# Mutational analysis of a minibinder against a WYL domain-containing protein

The target is a WYL domain-containing protein from an Acidobacteriota bacterium.

Target sequence: MVDAMELQSACDASLRFAIENKRLVCFLYNSKWRVAEPHDYGVKHGASRLLVYQVRGESSGIVRGWKLLDTAKIDQLAVLEATFRGTRGRPDQHHIHWDELFARVR

Starting minibinder: QIESIEELLEELARAHAKRIRLLRRIDEILEEDEGDGEFTPAERQIVIDFIEAHQEMEEIFEELLRLFEEARRAQ

Folding the sequences together gives this model.
Amino acid sequence: MVDAMELQSACDASLRFAIENKRLVCFLYNSKWRVAEPHDYGVKHGASRLLVYQVRGESSGIVRGWKLLDTAKIDQLAVLEATFRGTRGRPDQHHIHWDELFARVR
Amino acid sequence: QIESIEELLEELARAHAKRIRLLRRIDEILEEDEGDGEFTPAERQIVIDFIEAHQEMEEIFEELLRLFEEARRAQ
Repeated sequence: MVDAMELQSACDASLRFAIENKRLVCFLYNSKWRVAEPHDYGVKHGASRLLVYQVRGESSGIVRGWKLLDTAKIDQLAVLEATFRGTRGRPDQHHIHWDELFARVR
Repeated sequence: QIESIEELLEELARAHAKRIRLLRRIDEILEEDEGDGEFTPAERQIVIDFIEAHQEMEEIFEELLRLFEEARRAQ
């Protein structure tokens, strides 16, 4: 059994900071550059994951939208100066169940 | 060793200035909210350049800390 602390992402501090301060993040994921709003960060289905709303960049599909990411695959993360307004729906609707929730935007 | 530290400080200042310029460019890109959100080739390059400047700045800072610690121990 893996401890929740052992499942924290290498970019844990940056993600918590960005979520707490409603800052956009920029990163590489699956060889594609993305700019996104970080919303929920925690453990889901036994892995460290990040729920984002991507606003700009690249994607194999639609660019703008919700993406659930494996934080182990996030590379070259940087917290931007730009901010966003916060949650895009009611706080309890877009990821009701996490195994462990480290941070959630309000 | 001293000459190396001075060179790294100059490189740090240049990387920091470049990072700030590119961050401003990214803010401009984000304020232009048109279309489907896909980067143009120019916007993509601005993001890549920003990340490279950011990484360069962090690498220089880490090396400076290492050299300062080495110099203090040698005294």

All structures and binding effects are computed rather than measured, and may be mistaken.

## F50A

The F50A mutation seems to hurt predicted binding badly. Phe50, in the binder's second helix, lies against target Ala78 and Leu80, whereas the alanine design cannot be placed reliably on the target. A methyl group probably cannot cover the nonpolar patch that the ring occupies.

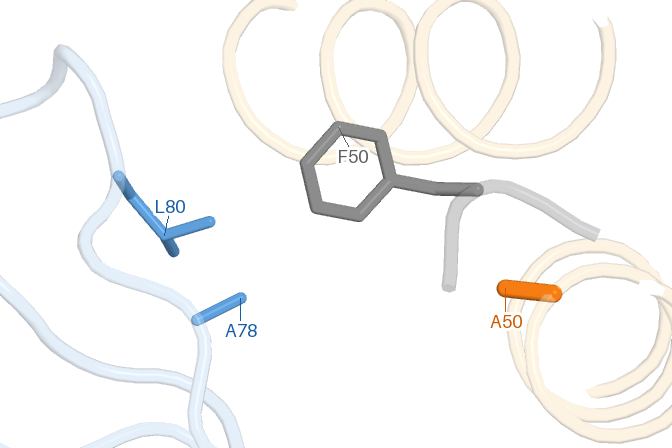
F50A beside target Ala78 and Leu80, with the old side chain in gray, the new one in orange and target residues in blue. These views use one predicted model apiece and draw its polar contacts as dashes; the text follows the consensus of the predictions, so the two can differ.

## E38L/F39L

Summary for E38L/F39L: a large predicted setback. In the loop between the binder's helices, Glu38 only grazes the target, but Phe39 rests against target Trp33, Val35, Arg56 and Gly57, and its backbone hydrogen-bonds to that of Gly57. No dependable binding mode remains. Losing the flat aromatic ring is the likelier cause, although neither mutation is tested alone.

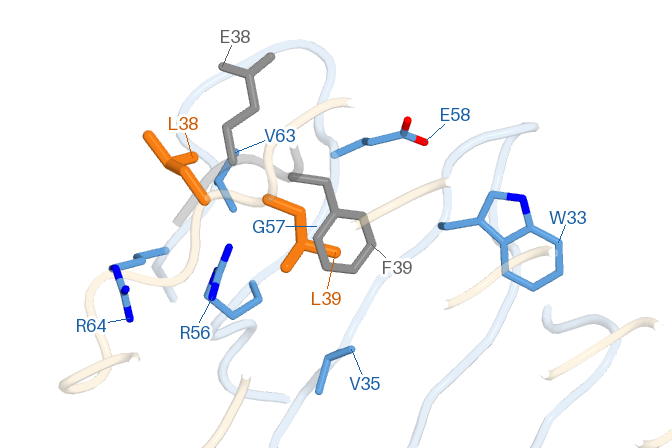
E38L/F39L laid onto the earlier design's pose, near target Trp33, Val35, Arg56 and Gly57.

## E32R/E58M

When E32R/E58M is introduced into the best design so far, predicted binding is essentially unchanged. Binder loop residue Glu32 brushes target Arg56, and its replacement forms a backbone hydrogen bond to it. Binder position 58, in the second helix, makes no lasting contact as either residue. Meanwhile, Arg56 loses its hydrogen bond from binder Gly37 and its salt bridge with binder Glu43, so gains and losses may cancel. The pair is not kept.

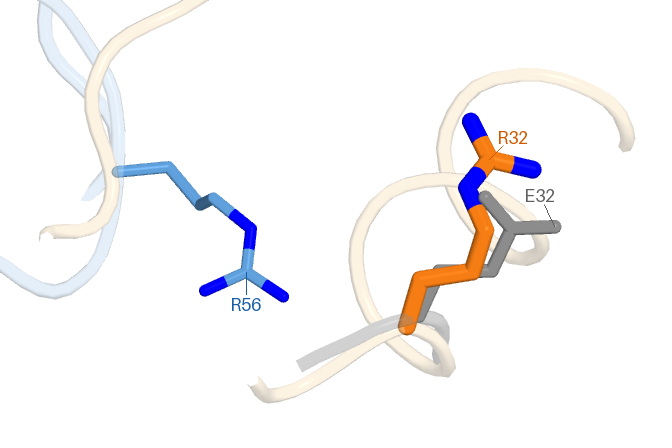
E32R beside target Arg56.

## F39Q/I48L

What F39Q/I48L does to predicted binding is weaken it sharply. Binder Phe39 and Ile48, the latter in the second helix, both touch target Trp33, and the new design has no well-defined position on the target. Polar glutamine is probably a poor partner for the indole ring, although the altered branching at position 48 could also contribute.

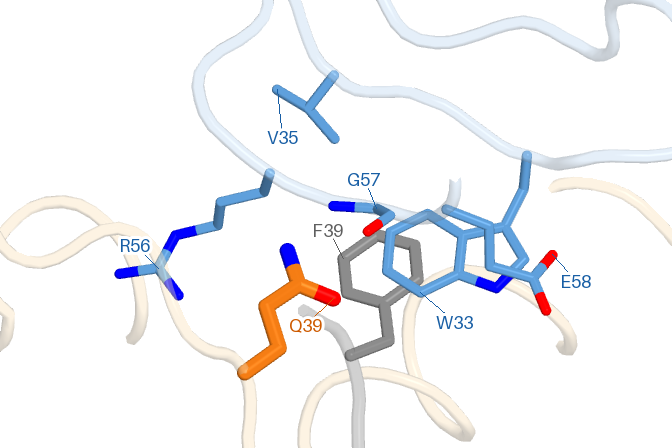
F39Q near target Trp33, Val35, Arg56 and Gly57.

## E34Y/F39D

The binder bearing E34Y/F39D is predicted to stick to the target far worse than the best design so far, and its placement is uncertain. Binder loop residue Glu34 has only a glancing contact with target Arg64. Aspartate at position 39 might seem to complement target Arg56, but it replaces a ring with a small charged group beside Trp33 and Val35, which plausibly accounts for much of the loss.

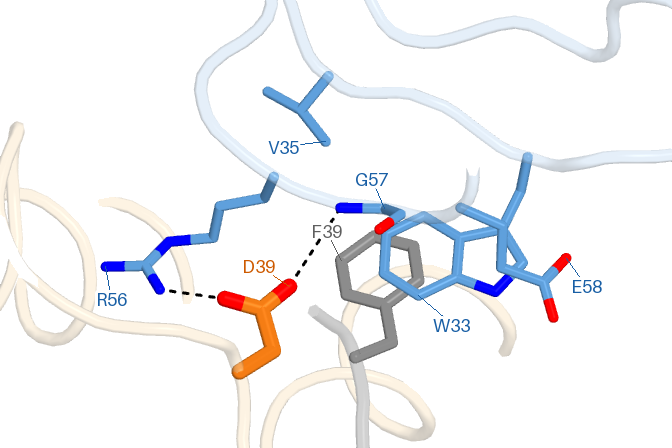
F39D near target Trp33, Val35, Arg56 and Gly57.

## D33Y

In the presence of D33Y, modelled binding appears greatly diminished, with no reliable complex. Binder Asp33 sits in the loop and has no persistent target contact, so the contacts do not explain the result. Tyrosine may disturb the loop's shape or remove a useful negative charge near target Arg56 and Arg64.

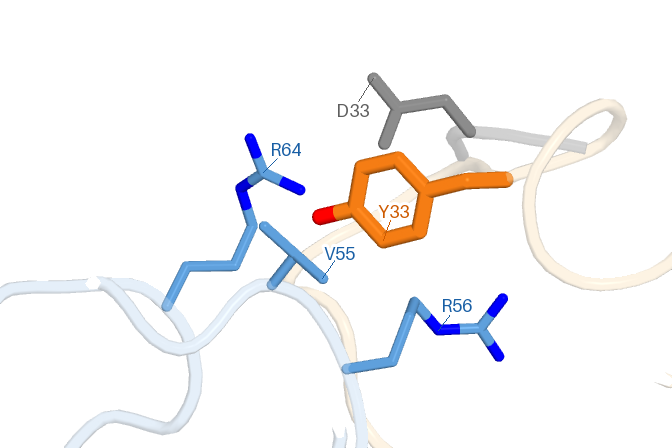
D33Y with target Val55, Arg56 and Arg64.

## D27Q/F39K

The D27Q/F39K mutations seem to hurt predicted binding severely, leaving the binding mode unresolved. Asp27, in the binder's first helix, only skims target Glu81 and Ala82. Lysine at position 39 removes the aromatic contact and would bring a positive charge toward target Arg56. Every Phe39 replacement so far shares the loss of the ring, which suggests a common cause, though each has a companion mutation.

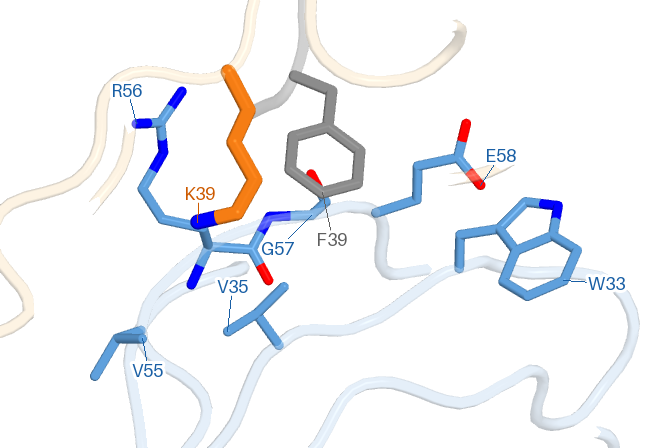
F39K laid onto the earlier design's pose, near target Trp33, Val35, Arg56 and Gly57.

## R44H/V47G

Summary for R44H/V47G: a major setback in predicted binding. In the binder's second helix, Arg44 lies along target Glu58 and forms a salt bridge with it, while Val47 touches target Trp33. The new design finds no convincing placement. Histidine is shorter than arginine and mostly uncharged, while glycine removes a nonpolar side chain and tends to destabilize helices, so either could be responsible.

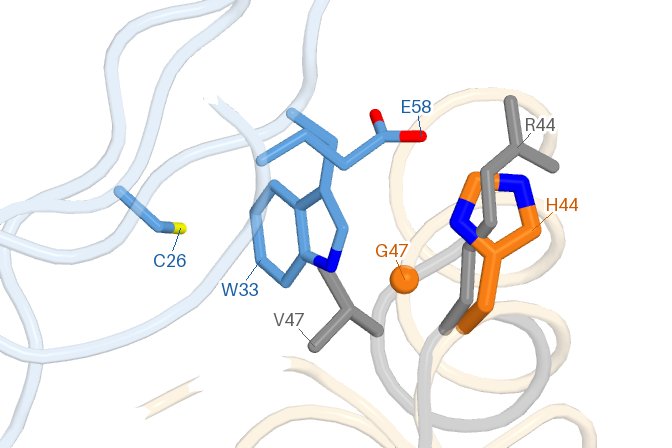
R44H/V47G with target Cys26, Trp33 and Glu58.

## L23F/D33N

When L23F/D33N is introduced into the best design so far, predicted binding is greatly weakened and the complex becomes ill-defined. Leu23, in the binder's first helix, nestles against target Leu80 and Glu81, where a rigid ring may fit poorly. Asparagine at binder position 33 preserves size but, like tyrosine, removes the charge. Because D33Y alone is damaging, the loss cannot simply be assigned to Phe23.

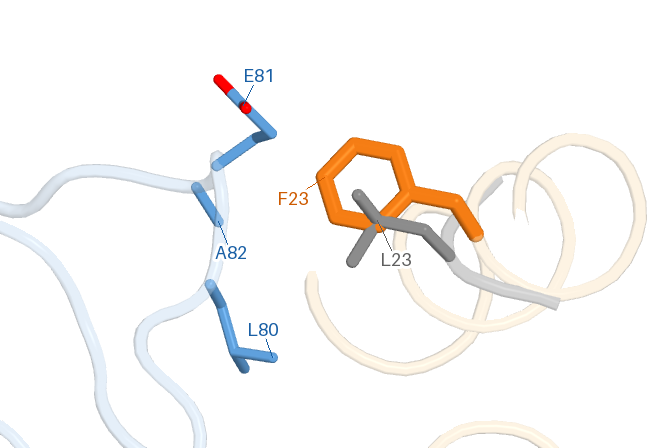
L23F near target Leu80, Glu81 and Ala82.

## L30E/F50K

What L30E/F50K does to computed binding is weaken it drastically. Binder Leu30, at the end of the first helix, contacts target Leu24, Val35 and Arg56, while binder Phe50 covers Ala78 and Leu80. The charged replacements give no trustworthy arrangement, probably because burying charges against these largely nonpolar surfaces is costly.

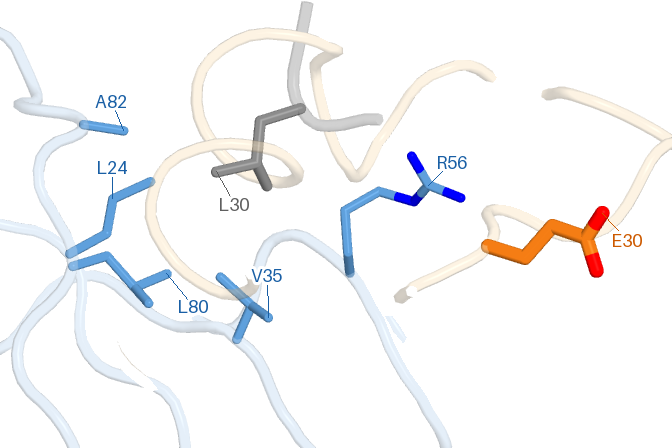
L30E laid onto the earlier design's pose, near target Leu24, Val35 and Arg56.

## L30W/G35E

The binder bearing L30W/G35E is expected to stick much less well than the best design so far, and it has no clear binding mode. Tryptophan keeps binder position 30 hydrophobic but may be too bulky for the space beside target Leu24 and Val35. Binder Gly35 only brushes target Arg64, yet replacing it could restrict the loop's backbone. The two effects cannot be separated.

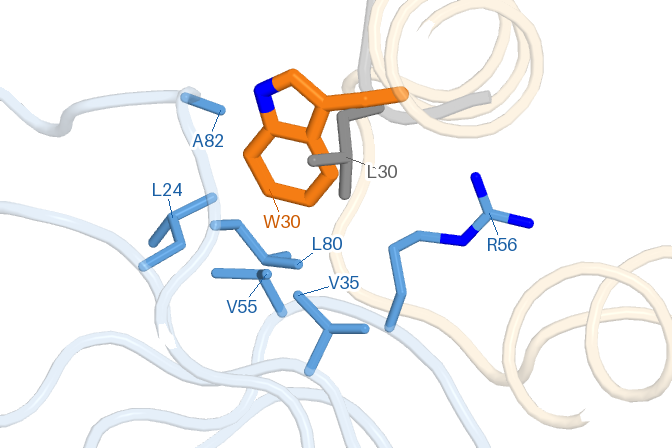
L30W laid onto the earlier design's pose, near target Leu24, Val35 and Arg56.

## E59I

In the presence of E59I, predicted binding appears unaffected. Position 59, in the binder's second helix, makes no sustained target contact as glutamate or isoleucine. A backbone hydrogen bond appears between binder Gly35 and target Arg64 without evident benefit, and the mutation is not kept.

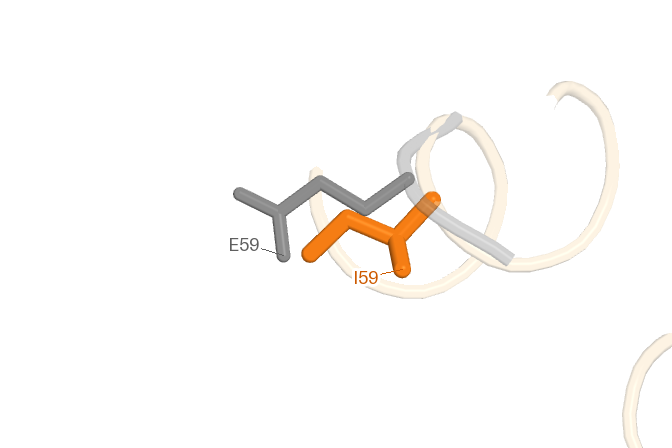
E59I, with no target residue close enough to be drawn.

## L23W/R44L

The L23W/R44L mutations seem to hurt predicted binding considerably, and the binder's position becomes uncertain. Tryptophan, like phenylalanine, may crowd the site that binder Leu23 fills beside target Leu80 and Glu81. Leucine at binder position 44 cannot form the salt bridge with target Glu58. Both explanations agree with the earlier designs, but neither is isolated.

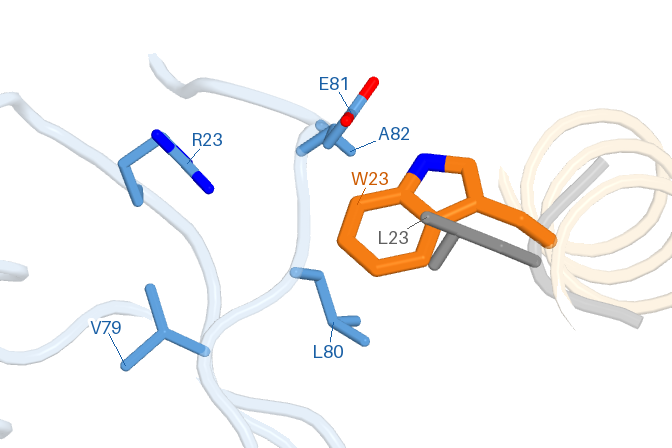
L23W near target Val79, Leu80, Glu81 and Ala82.

## R19Y/E32R

Summary for R19Y/E32R: a predicted improvement. Binder position 19, in the first helix, has no stable target contact before or after, and Arg32 has none in place of Glu32's faint contact with target Arg56. Elsewhere, binder Gly35 gains a backbone hydrogen bond to target Arg64, and binder Leu23 loses contact with target Leu80.

These contacts do not explain the gain, since the same hydrogen bond accompanies the neutral E59I. E32R also occurs in a neutral pair, but R19Y is not tested alone and cannot take sole credit. Both mutations are carried forward.

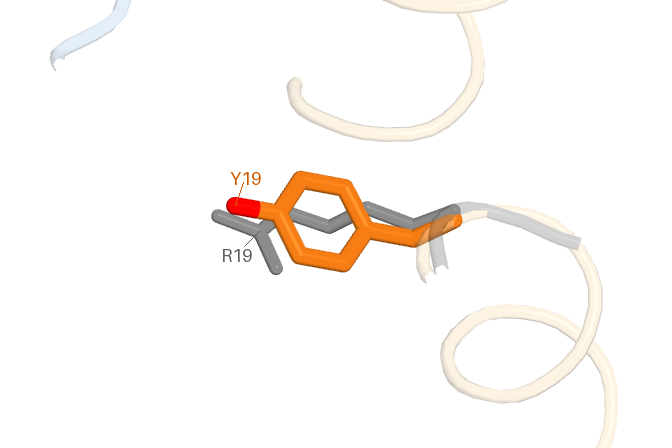
R19Y, with no target residue close enough to be drawn.

## G37W/Q55E

When G37W/Q55E is introduced into the best design so far, predicted binding is strongly weakened, with no credible complex. The backbone of binder Gly37 hydrogen-bonds to target Arg56 and to the backbone of Gly57, a close approach that tryptophan may obstruct. Gln55, in the binder's second helix, hydrogen-bonds to target Gln76, and glutamate lacks its ability to donate such a bond. Either change may contribute.

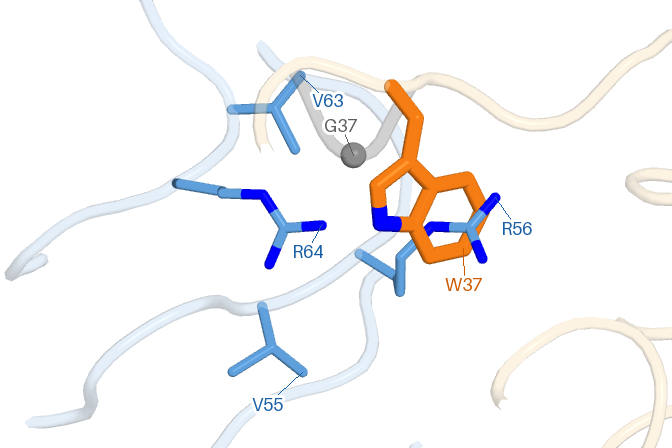
G37W laid onto the earlier design's pose, near target Val55, Arg56, Val63 and Arg64.

## I26V/I51A

What I26V/I51A does to predicted binding is strengthen it. In the binder's first helix, Val26 retains the contact that Ile26 makes with target Leu80. In the second, Ile51 touches target Cys26, Trp33 and Gln76, whereas Ala51 touches only Trp33. Binder Phe50 now reaches Cys26, and binder Leu23 regains Leu80. The smaller side chains may let their neighbors settle more closely onto the target, although their separate roles are unknown. Both mutations are carried forward.

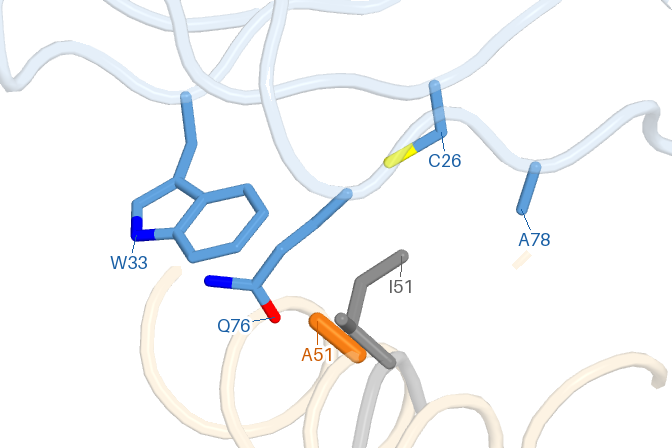
I51A with target Cys26, Trp33, Gln76 and Ala78.

## E63R

The binder bearing E63R is predicted to stick to the target better than the best design so far, and the mutation is kept. Position 63, in the binder's second helix, has no enduring target contact as either residue, so the contacts offer no explanation. Reversing a charge on this acidic binder might help indirectly, through helix stability or overall electrostatics.

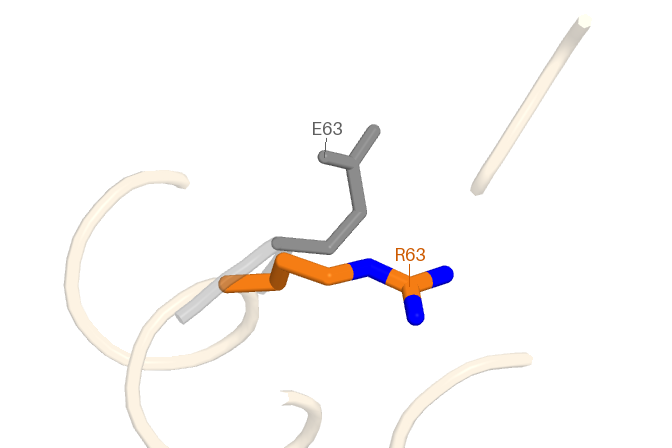
E63R, with no target residue close enough to be drawn.

## The final design

The best design overall carries R19Y/I26V/E32R/I51A/E63R. It is predicted to bind far better than the starting design, with a confidently modelled interface.

Final sequence: QIESIEELLEELARAHAKYIRLLRRVDEILERDEGDGEFTPAERQIVIDFAEAHQEMEEIFERLLRLFEEARRAQ

In this model, binder Asp33 forms a salt bridge with target Arg64, which offers a possible reason for the earlier sensitivity of that position. Binder His54 rests against target Ala78. Binder Asp27 lies close to target Glu81, a potentially unfavorable pairing of like charges.

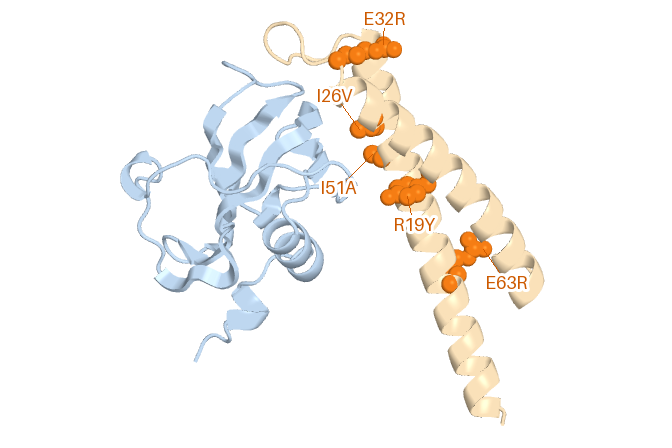
The whole final complex, with the target in pale blue, the binder in pale orange and side chains that differ from the start as orange spheres.

## What the target wants from a binder

The predictions favor nonpolar side chains of well-matched size on the target's strands and neighboring loops. Binder Phe50 covers target Cys26, Ala78 and Leu80, and its importance is supported by a single mutation. Binder Phe39, Val47, Ile48 and Ala51 gather around target Trp33, with the aromatic ring at position 39 preferred to every alternative tried. Medium-sized aliphatic residues suit the first helix, where Leu23 and Val26 meet target Leu80, and Leu30 meets target Val35 and Arg56.

They also favor a polar border. Binder Glu43 and Asp33 pair with target Arg56 and Arg64, respectively, and binder Arg44 pairs with target Glu58. The backbones of binder Ile29, Gly37 and Phe39 hydrogen-bond to target Arg56 or Gly57, and the loop appears best left with its glycines.

The models argue against alanine at binder position 50 and tyrosine at 33. With less certainty, because the mutations come in pairs, they disfavor charges at 30, 39 and 50, large rings at 23, 30 and 37, glycine at 47, and loss of Arg44. Modest trimming at 26 and 51 together is favored, and positions without direct target contacts, such as 63, can also improve predicted binding.